The target is a sulfotransferase family protein from Rhodobacterales.

Target sequence: MLDESPRICCIGFQKTGTTSLAEALERLGYAVTNINRDVDAALSTPTDDPQAVADRIAIEALKSHHVIQDSPAAFVFQALDRAYPGSKFILTYRPVDKWLKSYEKFFPDENNALRRWMYGVDRFSGNEARYRQVYESQNAAIRSYFADRPQDFMEMDLSGGAGWYDLVNFLGPDLLPRFPHANIGGSKRQTRQYGTGSKTLARRLLKRLAD

Starting minibinder: MTEEERERAKKLFREVLQEFVDNVEPVNATKDEILNILADLLKAFVKKNPHLDDSLEALDDIMRVRRQLIGQ

In silico complex, binder last:
């Protein structure tokens, strides 16, 4: 059981680079989980409030894991934000037309309780307009929710190498979590100050890498 | 990047990390400074070297140096 420390919530839809992001975070030493199968199983039994079921499963999963990723994380982010204050949220995305083509290629006829809840239709085939609407509206809702919180939220496109630079920059001091910085203090968004010798050393080393 | 260029970049990164290790004590770097410099070095490597596997290898190198310098 982990304490109430902040979490990393990967809230992009399937087919937006979630596998690559999960692999990177596992290599960083995080315990990564997804709740896809657990929510699907729970919603296969009729329920009055599927949102509450999904929220509860997500909150429970993060009691033992640092990172949640994959569907339906895009639909439970508000519950996670409330349950785990200070958490970081990563929206992986791609242009909707590319997302739709990828989804059609891999899951055109997939029909389970989870997808029916997320999209409100049985399957992708014959329902592209509904999938487009859900993808665009949910991503817009996520962006709106985090609009004034750039330290807690980033968007990333893993199709280019620049995404990894943005991830490293966003995680900052949290990038090195295997040996926690718990009592270092001031490790958050504060401007880092170096003593003169350390500043000179850092500048020299960074110049070697830049050239 | 060619495989040769990628290997040279990773070798350079390890050399830079060794120079950091050799100079931490002379400049009396604090734990916070050590952690921030290591993060900055990784950011600089990743910026120029976009291949995921190379970035993860660089991260492994960073974590080894962190353990060496601060026991974590």
């Amino acid at each position: 059981m982990l304490d109430e420390s902040p979490r990393i919530c990967c809230i992009g839809f399937q087919k937006t680079g979630t596998t690559s992001l999960a692999e990177a975070l596992e290599r960083l030493g995080y315990a990564v989980t997804n709740i896809n199968r657990d929510v699907d199983a729970a919603l296969s039994t009729p329920t009055d409030d599927p949102q509450a079921v999904a929220d509860r499963i997500a909150i429970e999963a993060l009691k033992s894991h640092h990172v949640i990723q994959d569907s339906p994380a895009a639909f439970v982010f508000q519950a996670l934000d409330r349950a785990y204050p200070g958490s970081k949220f990563i929206l992986t995305y791609r242009p909707v037309d590319k997302w739709l083509k990828s989804y059609e290629k891999f899951f055109p006829d997939e029909n389970n309780a989870l997808r029916r809840w997320m999209y409100g239709v049985d399957r992708f085939s014959g329902n592209e307009a509904r999938y487009r609407q859900v993808y665009e509206s949910q991503n817009a809702a996520i962006r709106s929710y985090f609009a004034d919180r750039p330290q807690d939220f980033m968007e990333m496109d893993l199709s280019g190498g620049a995404g990894w630079y943005d991830l490293v920059n966003f995680l900052g001091p949290d990038l090195l979590p295997r040996f926690p910085h718990a009592n270092i203090g001031g490790s958050k968004r504060q401007t880092r100050q170096y003593g003169t010798g350390s500043k000179t050393l850092a500048r020299r080393l960074l110049k070697r890498l830049a050239d | 990047m060619t495989e040769e260029e990628r290997e040279r970049a990773k070798k350079l990164f390890r050399e830079v990390l060794q120079e950091f290790v050799d100079n931490v004590e002379p400049v009396n770097a604090t734990k916070d400074e050590i952690l921030n410099i290591l993060a900055d070095l990784l950011k600089a490597f990743v910026k120029k070297n976009p291949h995921l596997d190379d970035s993860l290898e660089a991260l492994d190198d960073i974590m080894r140096v962190r353990r060496q310098l601060i026991g974590q």

Every structure and outcome here is a model's prediction, not an experimental measurement.

## Mutant 1: M63I

Q: The binder's M63, in helix 3, only grazes target L176. Would M63I make a stronger or a weaker candidate?

A: Neither; predicted binding is about the same. I63 rests against target R27, apparently trading one minor contact for another. The starting sequence remains the working design.

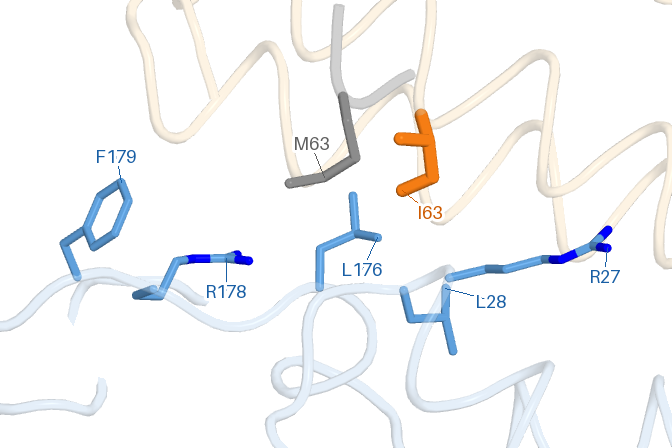
M63I near target R27, L28 and L176, with the old side chain gray, the new one orange and target residues blue. These views use one predicted model apiece and draw its polar contacts as dashes; the text goes by what most predictions agree on, which may be fewer bonds.

## Mutant 2: F20I/L41I/K43F

Q: Binder F20, in helix 1, lies against target L201 and L205. In helix 2, L41 meets target L205, L206 and L209, and K43 meets V168 and N169. What's the verdict on F20I/L41I/K43F?

A: Unfavourable, with weaker predicted binding. The binder shifts, and of those partners I20 keeps only L205, I41 only L209 and F43 only V168. Thinner hydrophobic packing may be responsible, though no single mutation can be blamed.

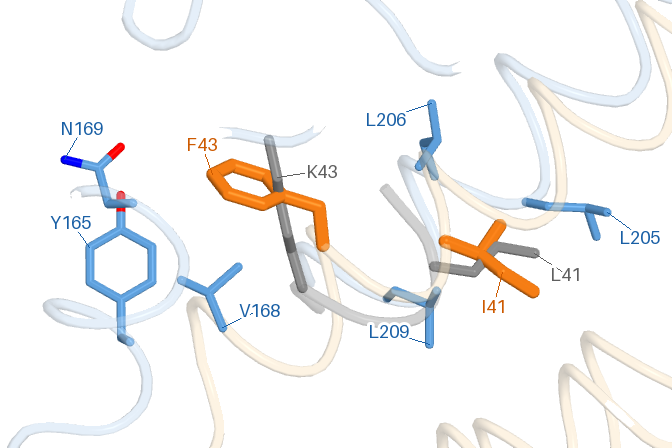
K43F and L41I with target V168, N169, L205, L206 and L209.

## Mutant 3: V16Y/K43L/K47Y

Q: Binder V16, in helix 1, nestles among target L205, R208 and L209, while K43 touches target V168 and N169, and K47 touches Y165. Would ordering V16Y/K43L/K47Y give me a better binder?

A: No, a far worse one is predicted. The model cannot place it reliably, so there are no contacts to interpret. Tyrosine may be too bulky for valine's niche, but that is a guess.

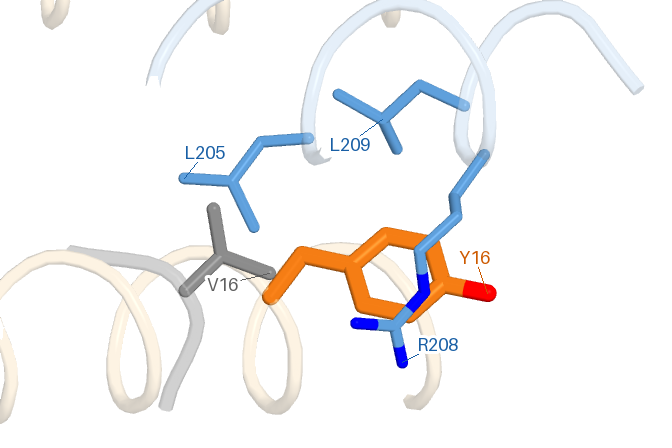
V16Y with target L205, R208 and L209.

## Mutant 4: K48I/R66Y

Q: Binder K48, in helix 2, hydrogen-bonds to the backbone of target L209 and A210. R66, in helix 3, leans on target F179. What verdict would you give K48I/R66Y?

A: Unfavourable; predicted binding goes down. I48 has no side-chain hydrogen-bond donor and only brushes L209, while Y66 finds no lasting partner. Either loss could matter.

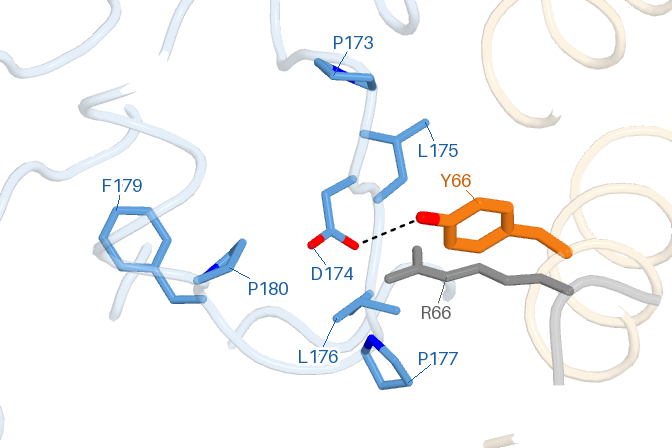
R66Y beside the target loop containing L176, P177 and F179.

## Mutant 5: L59I

Q: Binder L59, in helix 3, sits against target R27 and L28. Claim: L59I and the working design bind about equally. True or false?

A: False; the mutant is predicted to bind better. I59 keeps both partners, and binder M63 now reaches target L28, although K48 loses its hydrogen bond to target L209. Isoleucine branches closer to the backbone, which may help helix 3 settle here. L59I joins the working design.

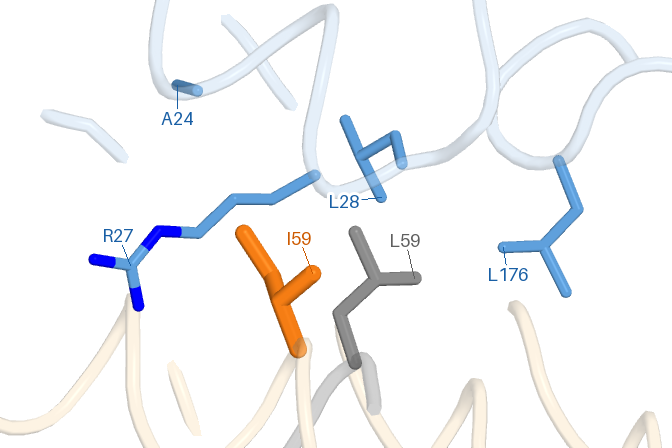
L59I with target A24, R27, L28 and L176.

## Mutant 6: F20L/D32T/D40P

Q: Binder F20 covers target L201 and L205. In helix 2, D32 has no regular partner and D40 touches target L206. Rate F20L/D32T/D40P: helps, hurts or neutral?

A: It hurts predicted binding. L20 loses L201, as isoleucine did, and T32 just skims target R178. P40 still touches L206, but proline lacks the backbone NH that a helix needs, so it may distort helix 2.

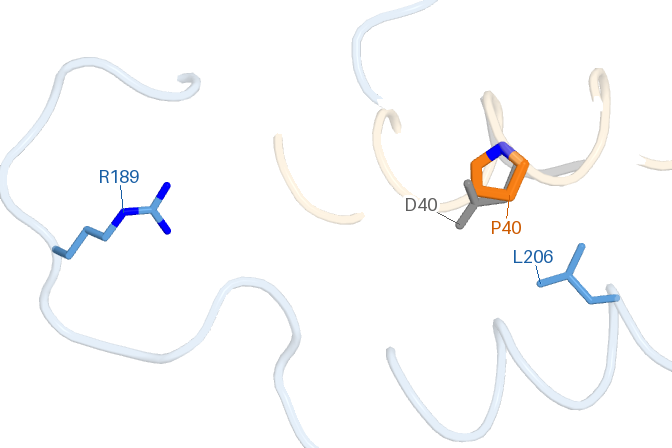
D40P with target R189 and L206.

## Mutant 7: V27Y/L35D/I59Y

Q: Binder V27, in helix 1, touches target G197; L35, in helix 2, touches R178; and I59 touches R27 and L28. Would V27Y/L35D/I59Y be a stronger or a weaker candidate?

A: Much weaker, the model suggests. Y27 adds target S198 and L201, D35 meets F179, and Y59 swaps L28 for W164. The binder moves, and its E33 and N36 lose hydrogen bonds to target S198 and R178. The large rings may be pushing it out of place.

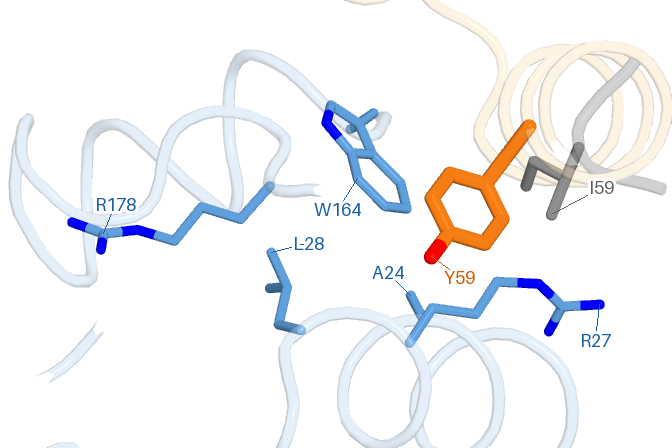
I59Y with target R27, L28 and W164.

## Mutant 8: N36D/A39S/S55T

Q: In helix 2, binder N36 hydrogen-bonds to target R178 and touches Y194, and A39 meets target L175 and L176. S55, in helix 3, grazes target W164. What's the verdict on N36D/A39S/S55T?

A: Favourable: predicted binding improves. D36 forms salt bridges with target R178, R189 and R192, while S39 keeps L176 and T55 still only grazes W164. A negative charge among arginines is the likeliest explanation, though it is not tested alone. All three mutations carry forward.

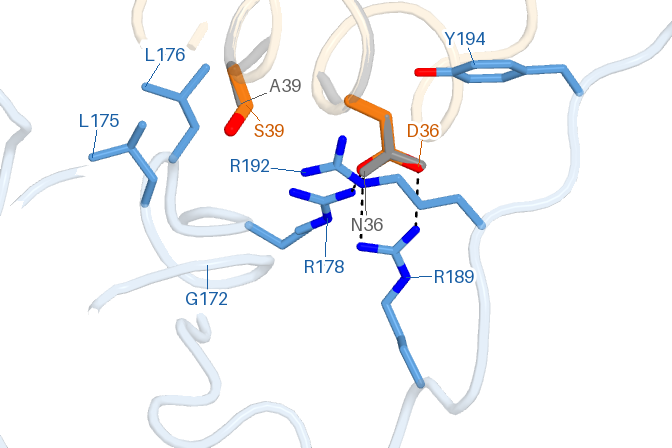
N36D and A39S with target L175, L176, R178, R189, R192 and Y194.

## Mutant 9: S39D/R66A

Q: Binder S39 touches target L176, and R66 now hydrogen-bonds to the backbone of target P177 as well as touching F179. Would ordering S39D/R66A give me a better binder?

A: No, it is expected to be far worse. D39 hardly reaches target P173, A66 has no stable contact, and binder D32 loses a salt bridge to target R178. Placing a charge beside leucines and removing arginine's reach could both loosen the hold on this loop.

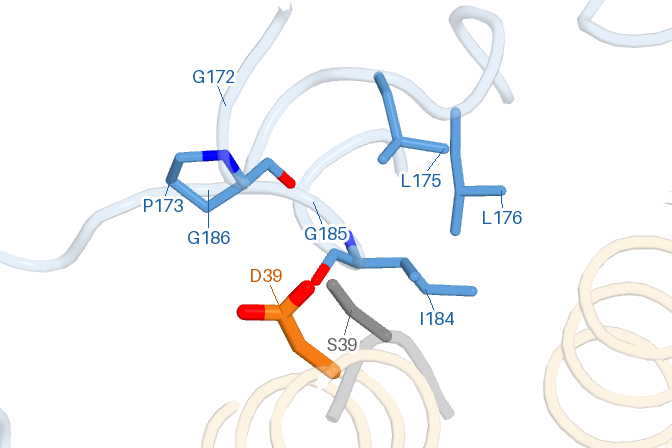
S39D with target P173, L175 and L176.

## Mutant 10: P26K/H51N

Q: Neither binder P26, in helix 1, nor H51, in the loop after helix 2, makes consistent contact with the target. What verdict would you give P26K/H51N?

A: Unfavourable; computed binding falls. The new residues also stay off the target. Binder V27 gains target S198 and L201 while K43 loses L175, but these contacts don't explain the result.

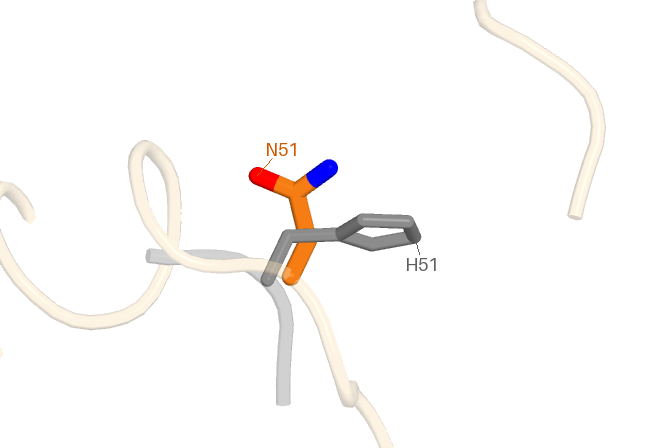
H51N, with no target residue close enough to draw.

## Mutant 11: K47W/P50L/R66L

Q: Binder K47 rests on target Y165, loop residue P50 brushes target W164, and R66 holds target P177 and F179. Claim: K47W/P50L/R66L and the working design bind about equally. True or false?

A: False; the mutant is predicted to bind far worse. W47 keeps Y165, and L50 skims target G161 and Y165. L66 keeps F179 but cannot hydrogen-bond to P177, and binder D32, L35 and D36 all lose their hold on target R178. R66 may help steady that target loop.

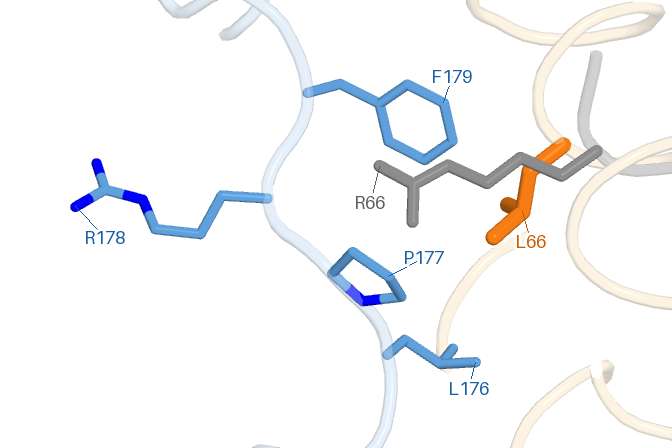
R66L with target L176, P177, R178 and F179.

## Mutant 12: L52K/I62V

Q: In helix 3, binder L52 lies on target W164 and I62 on target L176. Rate L52K/I62V: helps, hurts or neutral?

A: It helps predicted binding. K52 keeps W164 and adds a hydrogen bond to target S20, plausibly because lysine pairs a greasy stem with a polar tip. V62 retains L176, binder T55 settles onto W164, and binder K43 no longer sits near the like charge of target R192. The credit cannot be divided, and both mutations enter the working design.

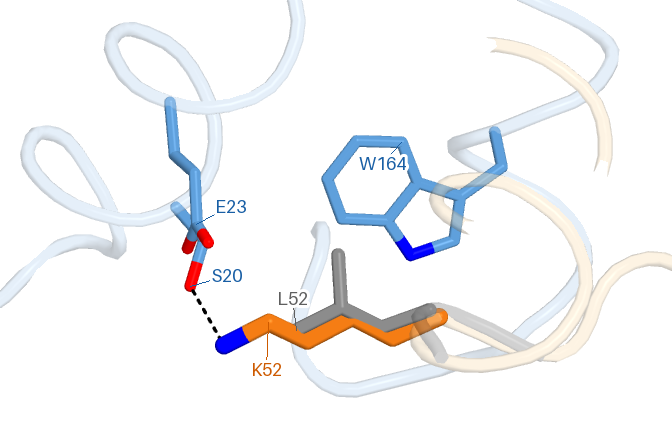
L52K with target S20, E23 and W164.

## Mutant 13: L38A/L41F/K43E

Q: In helix 2, binder L38 touches target L176; L41 touches L205, L206 and L209; and K43 touches V168, G172 and L175. Would L38A/L41F/K43E be a stronger or a weaker candidate?

A: Far weaker, by the prediction. A38 loses its contact, F41 keeps the same leucines, and E43 turns to target Y165 and a salt bridge with R189. That bridge apparently cannot make up for lost packing around L175 and L176.

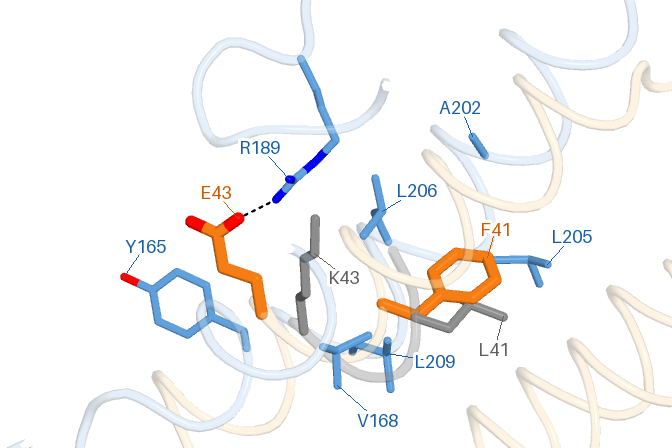
L41F and K43E with target Y165, R189, L205, L206 and L209.

## Mutant 14: D32A/R66A

Q: Binder D32 forms a salt bridge with target R178, and R66 hydrogen-bonds to the backbone of target P177. What's the verdict on D32A/R66A?

A: Strongly unfavourable, with much weaker predicted binding. Neither alanine keeps a contact. Removing polar anchors on neighbouring residues of the same target loop probably explains the drop.

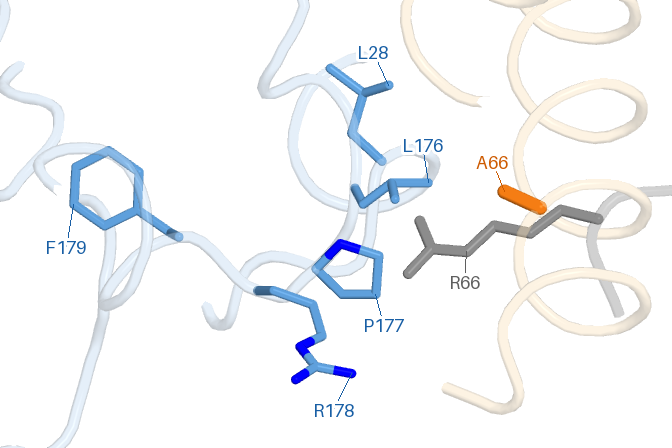
R66A with target P177, R178 and F179.

## Mutant 15: L12R/A29L/L41I

Q: Binder L12, in helix 1, meets target R208 and L209; loop residue A29 grazes target S198; and L41 meets target L205, L206 and L209. Would ordering L12R/A29L/L41I give me a better binder?

A: No, an equivalent one is predicted. R12 hydrogen-bonds to the R208 backbone, L29 rests on S198, and I41 again keeps only L209. Gains and losses may cancel, and the working design stays unchanged.

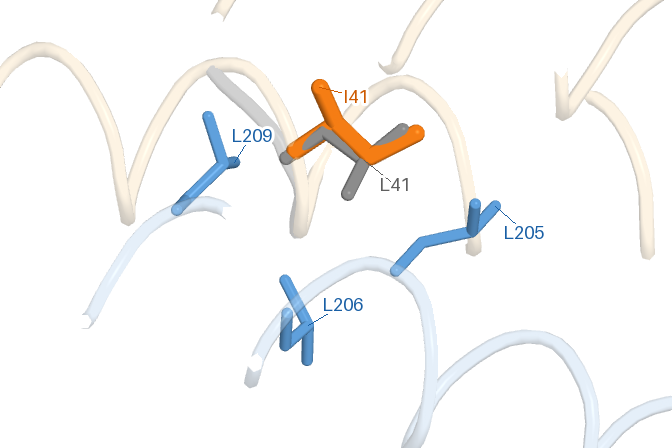
L41I with target L205, L206 and L209.

## Mutant 16: E15Y/S39I/K43R

Q: Binder E15, in helix 1, forms a salt bridge with target R208. S39 now touches target L175, and K43 touches V168, G172 and L175. What verdict would you give E15Y/S39I/K43R?

A: Neutral; predicted binding is flat. Y15 loses the bridge, I39 spreads over target P173, L175 and L176, and R43 keeps V168 and L175 while hydrogen-bonding to N169. These additions may offset the loss. The mutations are not kept.

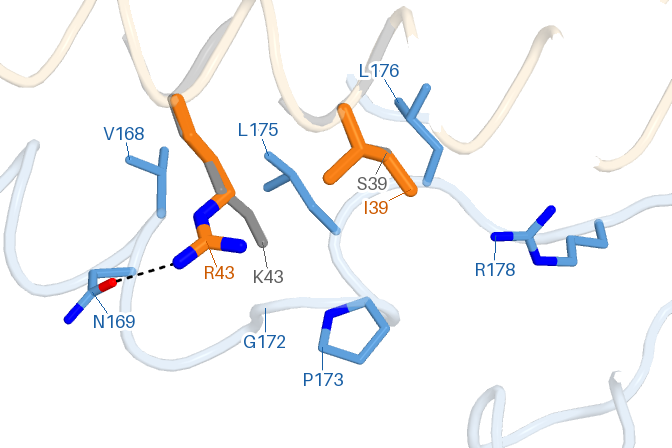
K43R and S39I with target V168, N169, P173, L175 and L176.

## What this target wants

The best design is mutant 12, which carries N36D/A39S/L52K/S55T/L59I/I62V. It is predicted to bind far better than the start, with a confidently modelled interface.

Final sequence: MTEEERERAKKLFREVLQEFVDNVEPVNATKDEILDILSDLLKAFVKKNPHKDDTLEAIDDVMRVRRQLIGQ

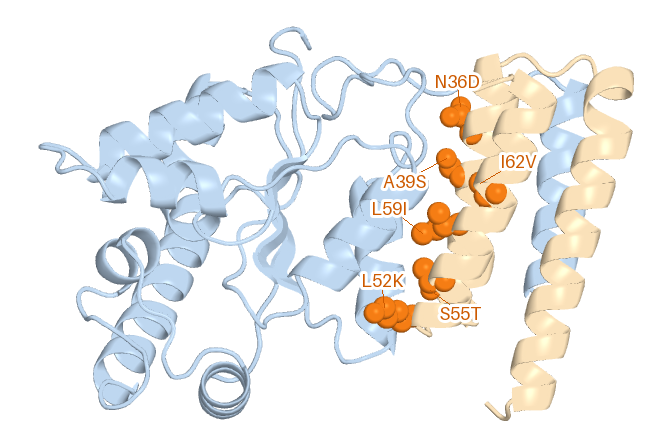
The final complex, with the target pale blue, the binder pale orange and side chains that differ from the start as orange spheres.

The predictions favor hydrophobic cover for the target helix bearing L201, L205, L206 and L209, supplied by binder V16, F20 and L41. Binder L35, L38, L42 and V62 similarly cover target L175 and L176. Isoleucine at binder position 59, against target R27 and L28, is the only improvement traced to a single mutation.

Around these patches, the predictions favor matched polar partners. Binder D32, D36 and D40 face target R178 and R192, while E19 and D60 pair with other target arginines. Long basic side chains suit binder positions 52, which lies along target W164 to reach S20, and 66, which reaches the P177 backbone.

Avoid replacing binder R66, since every mutant that does so fares worse, though always alongside other mutations. With the same caveat, the predictions discourage smaller residues at binder positions 20 and 38, tyrosine at 16 or 59, acids at 35, 39 or 43, and proline within helix 2.